User: How can an antibody grip a surface where acidic side chains sit right beside greasy ones? The target is a BON domain-containing protein from Micrococcales.

Target: MLNETYEIVIRGTLSPAVLGAFPGFDVTEVEDGFTHLVGTVPDQARLHGLLDTVASLNIELVSVNPRSPDATRTDQHQSTRREET

Starting antibody: VH: DVQLQESGPSLVKPSQTLSLTCSVTGDSVTNNHNSWIRKFPGNRLEYMGFVRGSGRPRYNPSLKSRISITRDTSKNQYYLDLNSVTTEDTATYYCANNGLKYWGQGTLVTVSA VL: DIVLTQSPATLSVTPGNSVSLSCRASQSVESLLHWYQQKSHESPRLLIKYAELRESGIPSRFSGSGSGTDFTLSINSVETEDFGMYFCQQFYKQPPTFGGGTKLEIK

Here is the predicted structure of the unmutated complex.
């Protein structure tokens, strides 16, 4: 199994006690009533355990997505200061 | 180990563009929100904005159309451009990521005629 | 923007004594408040996340408390390396904002 970085989005915010139960995850953004957490898990069993914790606490889960530097997320060259003139 | 390092000029003239680079090692710029923060004389900190791993930025409204934050995934770098600077933009500029857990050492930029 | 007001602006303490630093928000930030230490010529150092969770490697003499609008950073038995600036910062509403800081200095 390989370590993977995931983004978890929930509705609302989490208390410090709940955030302490998500080791390896930290809030990266709070936007329009949603909280984005990013972290790394060593395997799918740990990921499933975290998702079970979310469910057991009645936290509204919005999405779970792996974060990888694959081609669908490869950024276009958008540097205005990087334009060659 | 995650490390961030700012680079760029230390002196910029008024009306010019301040351009800084943050070089990241130990993690990918795609994994985190990549932020710029500045500290003015007198110890006031201002969160300038960030660029998501996707390349989508979010800026402090106080900087509106003057600011651009971009990144280059192949170089594992992200950038600050601040246009039309004045002496009020003199500050120590920091790059930081991962919820402001990791910080660069900071670079003093002086805006002076 | 959410204004964070830190008090006192300067706090003089003899090493070995305990202190509390206040951060008050202009509106609720729930628990999305962090505390940073910054010594002269250094970058800020994250101390406390989410009002009360100590960052890895931070000595146990540092603790945080509060929620909503009123937050406290406590330093039990201040040591000489603790002198410097302390900032609170909220992540609850864009843009993130910092307090004006408290300078902790030797009495």
């Amino acid at each position: 199994m390989l370590n993977e970085t995931y983004e978890i989005v929930i509705r609302g915010t989490l208390s410090p006690a709940v955030l302490g139960a998500f080791p390896g995850f930290d809030v990266t953004e709070v936007e329009d009533g949603f909280t984005h957490l990013v972290g790394t898990v060593p395997d799918q069993a740990r990921l499933h355990g975290l998702l079970d914790t979310v469910a057991s606490l009645n936290i509204e889960l919005v999405s779970v997505n792996p974060r990888s530097p694959d081609a669908t997320r490869t950024d276009q060259h958008q540097s205005t200061r990087r334009e060659e003139t | 180990d995650v490390q961030l390092q700012e680079s760029g000029p230390s002196l910029v003239k008024p009306s010019q563009t301040l351009s800084l680079t943050c070089s990241v090692t130990g993690d990918s710029v795609t994994n985190n929100h990549n932020s710029w923060i500045r500290k003015f004389p007198g110890n006031r900190l201002e969160y300038m904005g960030f660029v998501r791993g996707s390349g989508r930025p979010r800026y402090n409204p106080s900087l509106k159309s003057r600011i651009s934050i971009t990144r280059d995934t192949s170089k594992n770098q992200y950038y600050l451009d601040l246009n039309s600077v004045t002496t009020e933009d003199t500050a120590t500029y920091y790059c930081a990521n991962n919820g402001l857990k990791y910080w660069g050492q900071g670079t003093l930029v002086t805006v002076s005629a | 923007d959410i204004v964070l007001t830190q008090s006192p602006a300067t706090l003089s303490v003899t090493p070995g004594n305990s202190v509390s630093l206040s951060c008050r928000a202009s509106q609720s930030v729930e628990s999305l408040l962090h505390w940073y230490q910054q010594k002269s010529h250094e970058s800020p150092r994250l101390l406390i996340k989410y009002a009360e969770l100590r960052e890895s490697g931070i000595p146990s003499r540092f603790s945080g408390s509060g929620s909503g609008t009123d937050f406290t950073l406590s330093i039990n038995s201040v040591e000489t390396e603790d002198f410097g600036m302390y900032f609170c910062q909220q992540f609850y509403k864009q843009p993130p904002t910092f307090g004006g800081g408290t300078k902790l200095e030797i009495k």

Reply: It has to pair with the charges while covering the nonpolar patches. At the start, heavy R52 and R58 form salt bridges with target E29 and E31, and light K49 forms one with target D26. Light Y50 and L53 lie against target P16 and L19. Numbering runs sequentially along each chain, and residues not marked heavy or light are the target's. All structures and binding changes here are computed, not measured, with each mutant judged by a structure prediction model's score for its interface.

User: What happens with heavy H33R and light L53M?

Reply: Predicted binding is far weaker. Heavy H33 rests against T28 and hydrogen bonds to E29, while light L53 covers P16 and L19. The longer, more flexible replacements may fit poorly, but the mutant cannot be placed reliably, so neither swap can be singled out.

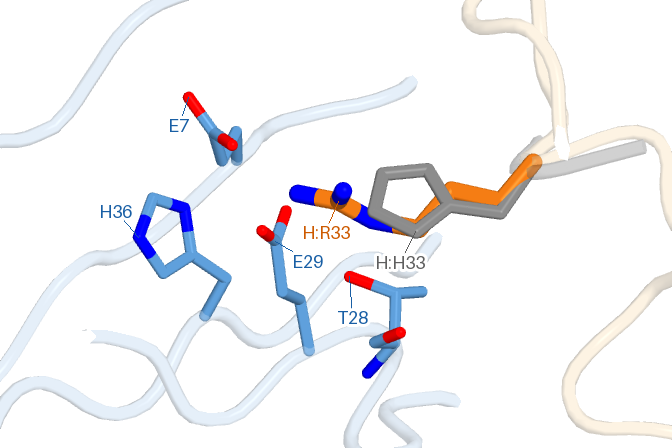
Heavy H33R laid onto the earlier pose near T28 and E29, with the old side chain gray, the new one orange and target residues blue. These views use one predicted model apiece and draw its polar contacts as dashes; a bond that most other predictions lack is treated as absent in the text.

User: And heavy R52K alone?

Reply: It is inferior by the score. The arginine bridges E29 and E31, and with lysine the docking becomes uncertain. Since the charge is unchanged, the site probably favors arginine's reach and its broad, hydrogen-bonding guanidinium group.

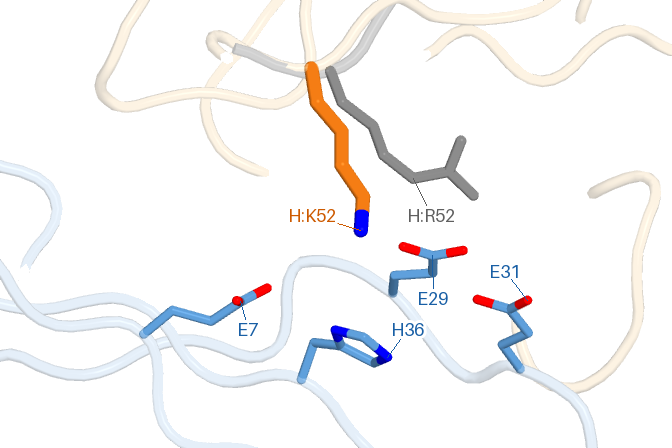
Heavy R52K with target E29 and E31.

User: How about heavy S54D with light Y50R?

Reply: The predicted effect is strongly negative, and no dependable pose emerges. Heavy S54 has no lasting contact, but light Y50 touches P16, L19 and V27 and hydrogen bonds to D26 and the V27 backbone. Arginine plausibly cannot replace a ring with both jobs, though the aspartate may contribute too.

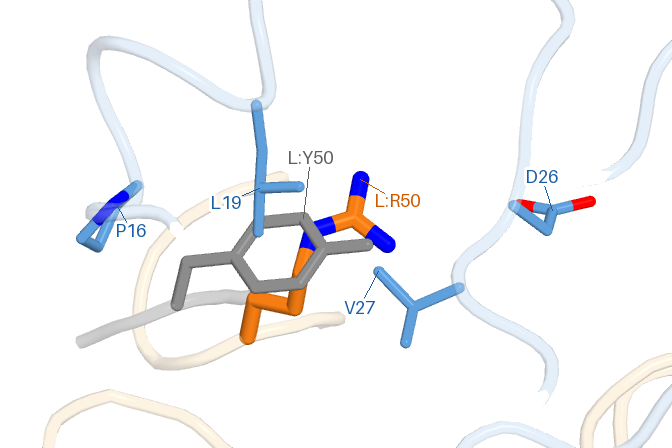
Light Y50R with target P16, L19, D26 and V27.

User: What do heavy T30V, light E30K and light E52P do?

Reply: Predicted affinity is essentially unchanged, so the starting design stays. In a shifted pose, the valine settles against P69, which threonine only grazes. The lysine gives up glutamate's hydrogen bond to T13, and the proline keeps the contact with P16. Gains and losses may cancel.

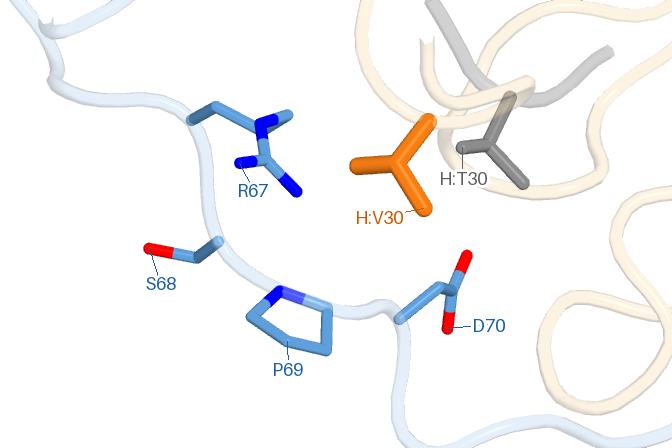
Heavy T30V with target R67, P69 and D70.

User: What about light F91V and light Y92S?

Reply: This mutant is far inferior by the score, and its placement is unresolved. Light F91 only brushes V27 and V30, and light Y92 brushes T13 and V30, so direct contacts hardly explain the drop. Shrinking both rings may leave their loop unsupported.

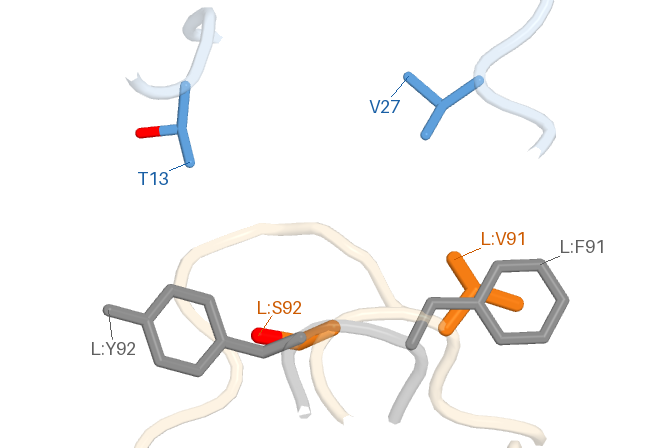
Light F91V and Y92S with target T13 and V27.

User: And heavy G99K with light F91Y?

Reply: They are predicted to diminish binding sharply, leaving no trustworthy pose. Heavy G99 makes no steady contact, and lysine might crowd its loop. Tyrosine also adds a hydroxyl near nonpolar V27 and V30. Either could be responsible.

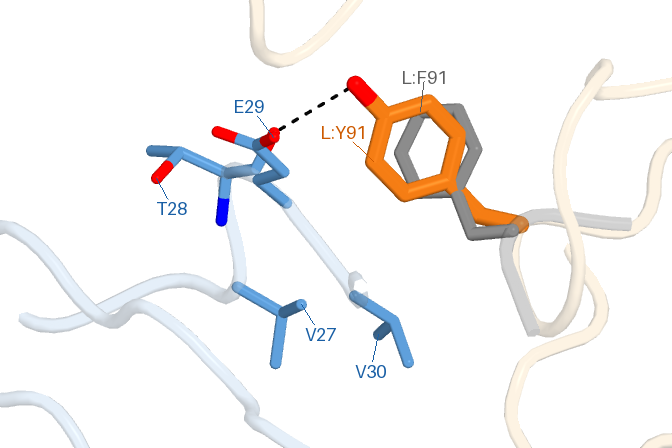
Light F91Y with target V27, T28, E29 and V30.

User: How do light E30Y, S31T and F91G fare?

Reply: Predicted affinity is much lower, with no clear docking. The swaps remove the glutamate that hydrogen bonds to T13, add a branch beside P16 and strip away the ring near V27. A cavity or a looser loop is possible, but the effects cannot be separated.

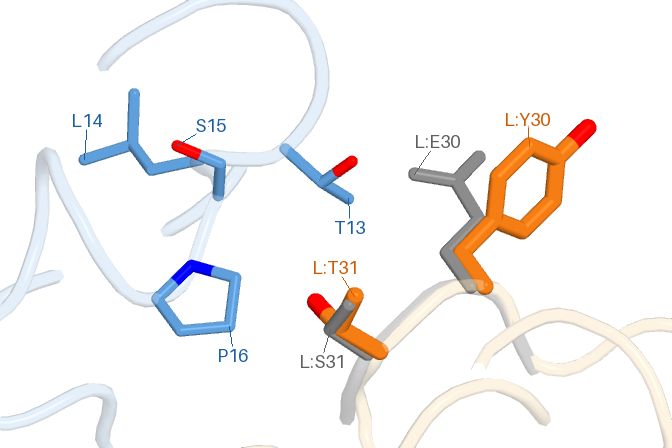
Light E30Y and S31T laid onto the earlier pose near T13 and P16.

User: What does light Y92L do by itself?

Reply: Predicted binding is stronger, making this the best design so far. Leucine skims T13 and V30 just as tyrosine does, so its own contacts don't explain the gain. Elsewhere, heavy F50 now meets E29, suggesting that a more compact nonpolar side chain lets the interface settle.

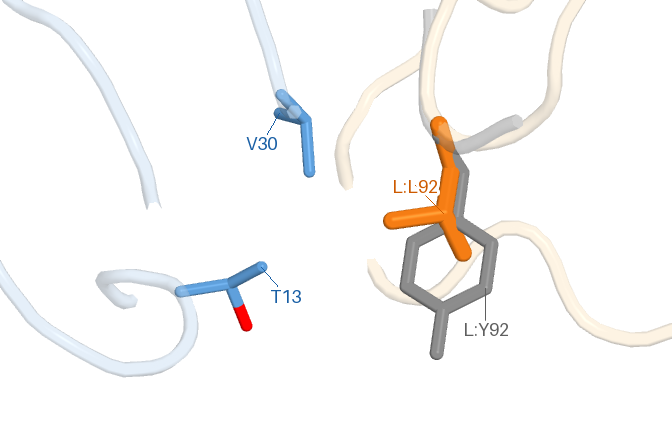
Light Y92L with target T13 and V30.

User: On that design, what about heavy G53F and light Q94N?

Reply: The predicted effect is positive, and both swaps carry forward. Where glycine offers no contact, phenylalanine lies against V38 and R67, and an aromatic ring suits both a valine and an arginine's flat face. Light N94 loses glutamine's faint touch on V30. As the pose shifts, heavy R58 leans against E29 and hydrogen bonds to the V30 backbone, while heavy H33 loses its bond to E29. The ring is the likelier cause, though it is not isolated.

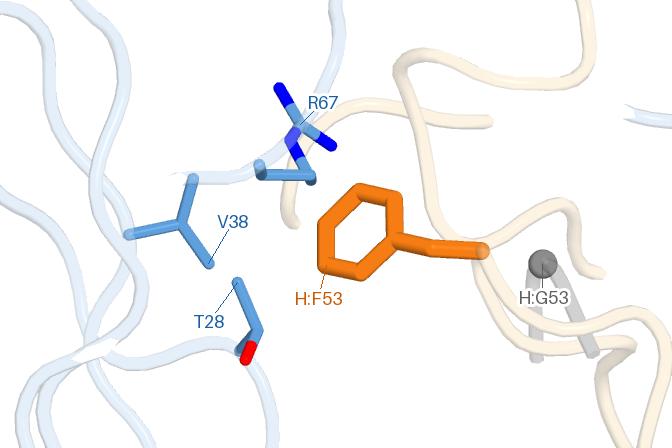
Heavy G53F with target T28, V38 and R67.

User: What if heavy F53G and S54D come with light L92Y?

Reply: Predicted binding is much weaker than for the best design so far. The pose moves, the ring's contacts with V38 and R67 vanish, and tyrosine only grazes V30, where leucine now sits snugly. Heavy position 54 stays out of steady contact, so lost packing is the likely explanation.

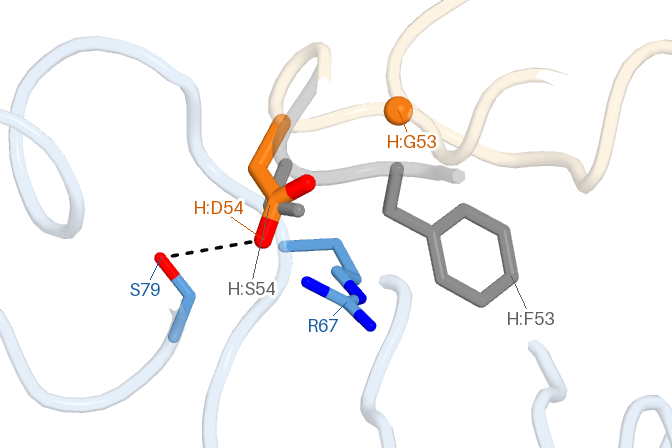
Heavy F53G and S54D near target R67 and S79, with the old binder laid onto the new pose.

User: And heavy H33N, F53G and S54D, keeping that leucine?

Reply: Predicted affinity is lower. In an altered pose, asparagine keeps histidine's hydrogen bond to the T28 backbone but loses its packing there. Glycine leaves V38 and only brushes R67, and the aspartate finds no partner. Both lost rings may matter.

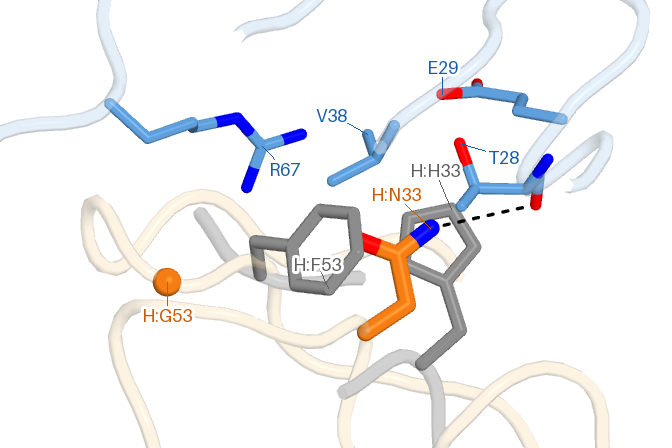
Heavy H33N and F53G with target T28, E29, V38 and R67.

User: What comes of heavy N32H, heavy G99A and light F91L?

Reply: They are predicted to boost binding, and this becomes the best design so far. Alanine's methyl reaches D26, which glycine does not, and leucine preserves phenylalanine's contact with V27. Heavy position 32 has no steady contact either way, but the pose adjusts and heavy N31 gains a hydrogen bond to T5. The fit may be closer, though no single swap can take the credit.

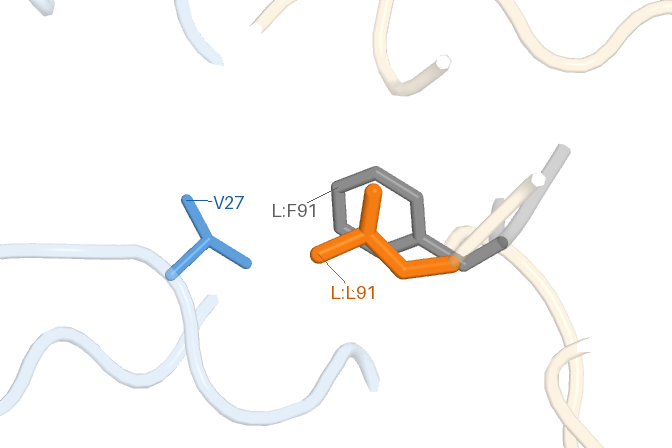
Light F91L with target V27.

User: How about light K49Y and L92P?

Reply: The predicted effect is strongly negative. Tyrosine gives up the salt bridge to D26 and merely skims L19. The pose shifts, and light Y50 loses its hydrogen bonds to D26 and the V27 backbone. Proline still contacts V30, so the broken polar network seems the likelier cause, although proline could also distort its loop.

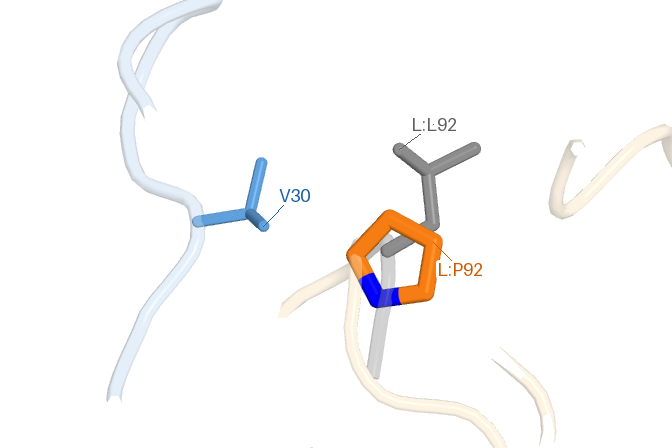
Light L92P near target V30, with the old binder laid onto the new pose.

User: And light K49H with light E52F?

Reply: The mutant is inferior by the score. Histidine, shorter and mostly neutral, hardly reaches D26, while phenylalanine keeps the P16 contact. In the rearranged pose, heavy K101 takes over the D26 salt bridge, heavy N31 trades T5 for a bond to R67, and light Y50 trades D26 for the L14 backbone. Heavy F53 also leaves V38. The new pairings apparently do not repay the losses.

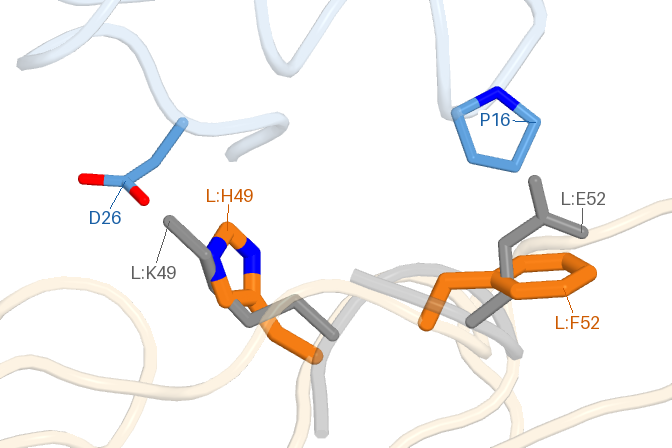
Light E52F and K49H with target P16 and D26.

User: What do light L32Y and L91Y do?

Reply: Predicted binding is weaker. Both leucines contact V27. Light Y32 keeps that contact, adds T13 and V30, and hydrogen bonds to the L14 backbone, while light Y91 moves to T28 and bonds to its backbone. However, the pose shifts and light Y50 comes off P16. The bulkier rings may win their contacts at the expense of the overall fit.

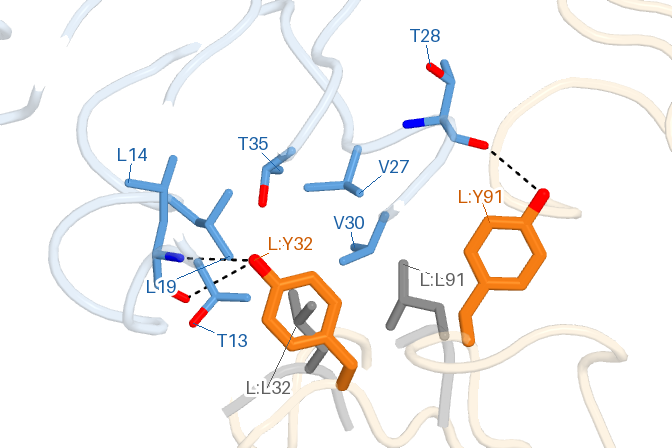
Light L32Y and L91Y with target T13, L14, V27, T28 and V30.

User: What about heavy F53V with light K49F and Y50N?

Reply: Predicted affinity is far lower, and the complex has no reliable arrangement. The swaps remove the ring against E7, V38 and R67, the charge paired with D26, and the tyrosine spanning P16, L19, D26 and V27. Any of these losses could contribute.

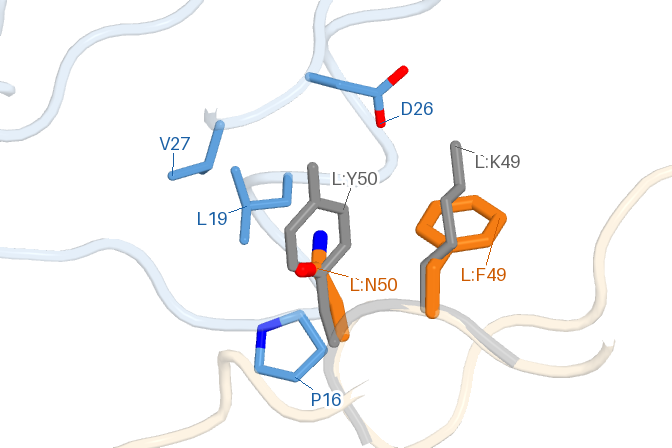
Light Y50N and K49F laid onto the earlier pose near P16, L19, D26 and V27.

User: Which design is best overall?

Reply: The one carrying heavy N32H, G53F and G99A with light F91L, Y92L and Q94N. It is far superior to the start by the score, although its predicted interface is only moderately confident.

Final antibody: VH: DVQLQESGPSLVKPSQTLSLTCSVTGDSVTNHHNSWIRKFPGNRLEYMGFVRFSGRPRYNPSLKSRISITRDTSKNQYYLDLNSVTTEDTATYYCANNALKYWGQGTLVTVSA VL: DIVLTQSPATLSVTPGNSVSLSCRASQSVESLLHWYQQKSHESPRLLIKYAELRESGIPSRFSGSGSGTDFTLSINSVETEDFGMYFCQQLLKNPPTFGGGTKLEIK

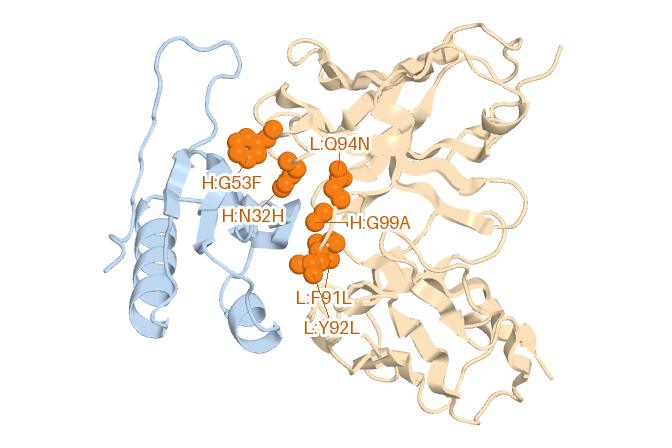
The whole final complex, with the target pale blue, the antibody pale orange and side chains that differ from the start as orange spheres.

User: So what does this target want from a binder?

Reply: The predictions favor positive charges at its acidic residues: lysine at light 49 for D26, and arginines at heavy 52 and 58 for E29. They favor tyrosine at light 50, covering P16, L19 and V27 while hydrogen bonding to D26 and the V27 backbone. The best design also sets leucines at light 32, 91 and 92 against V27 and V30, histidine at heavy 33 against T28, a small alanine at heavy 99 beside D26, and phenylalanine at heavy 53 over E7, V38 and R67.

They disfavor lysine at heavy 52 and, with less certainty because the swaps come in groups, replacing light K49 or Y50, shrinking heavy F53, or putting tyrosine or very small residues at light 91. Extra contacts, or a matching charge alone, do not guarantee stronger predicted binding.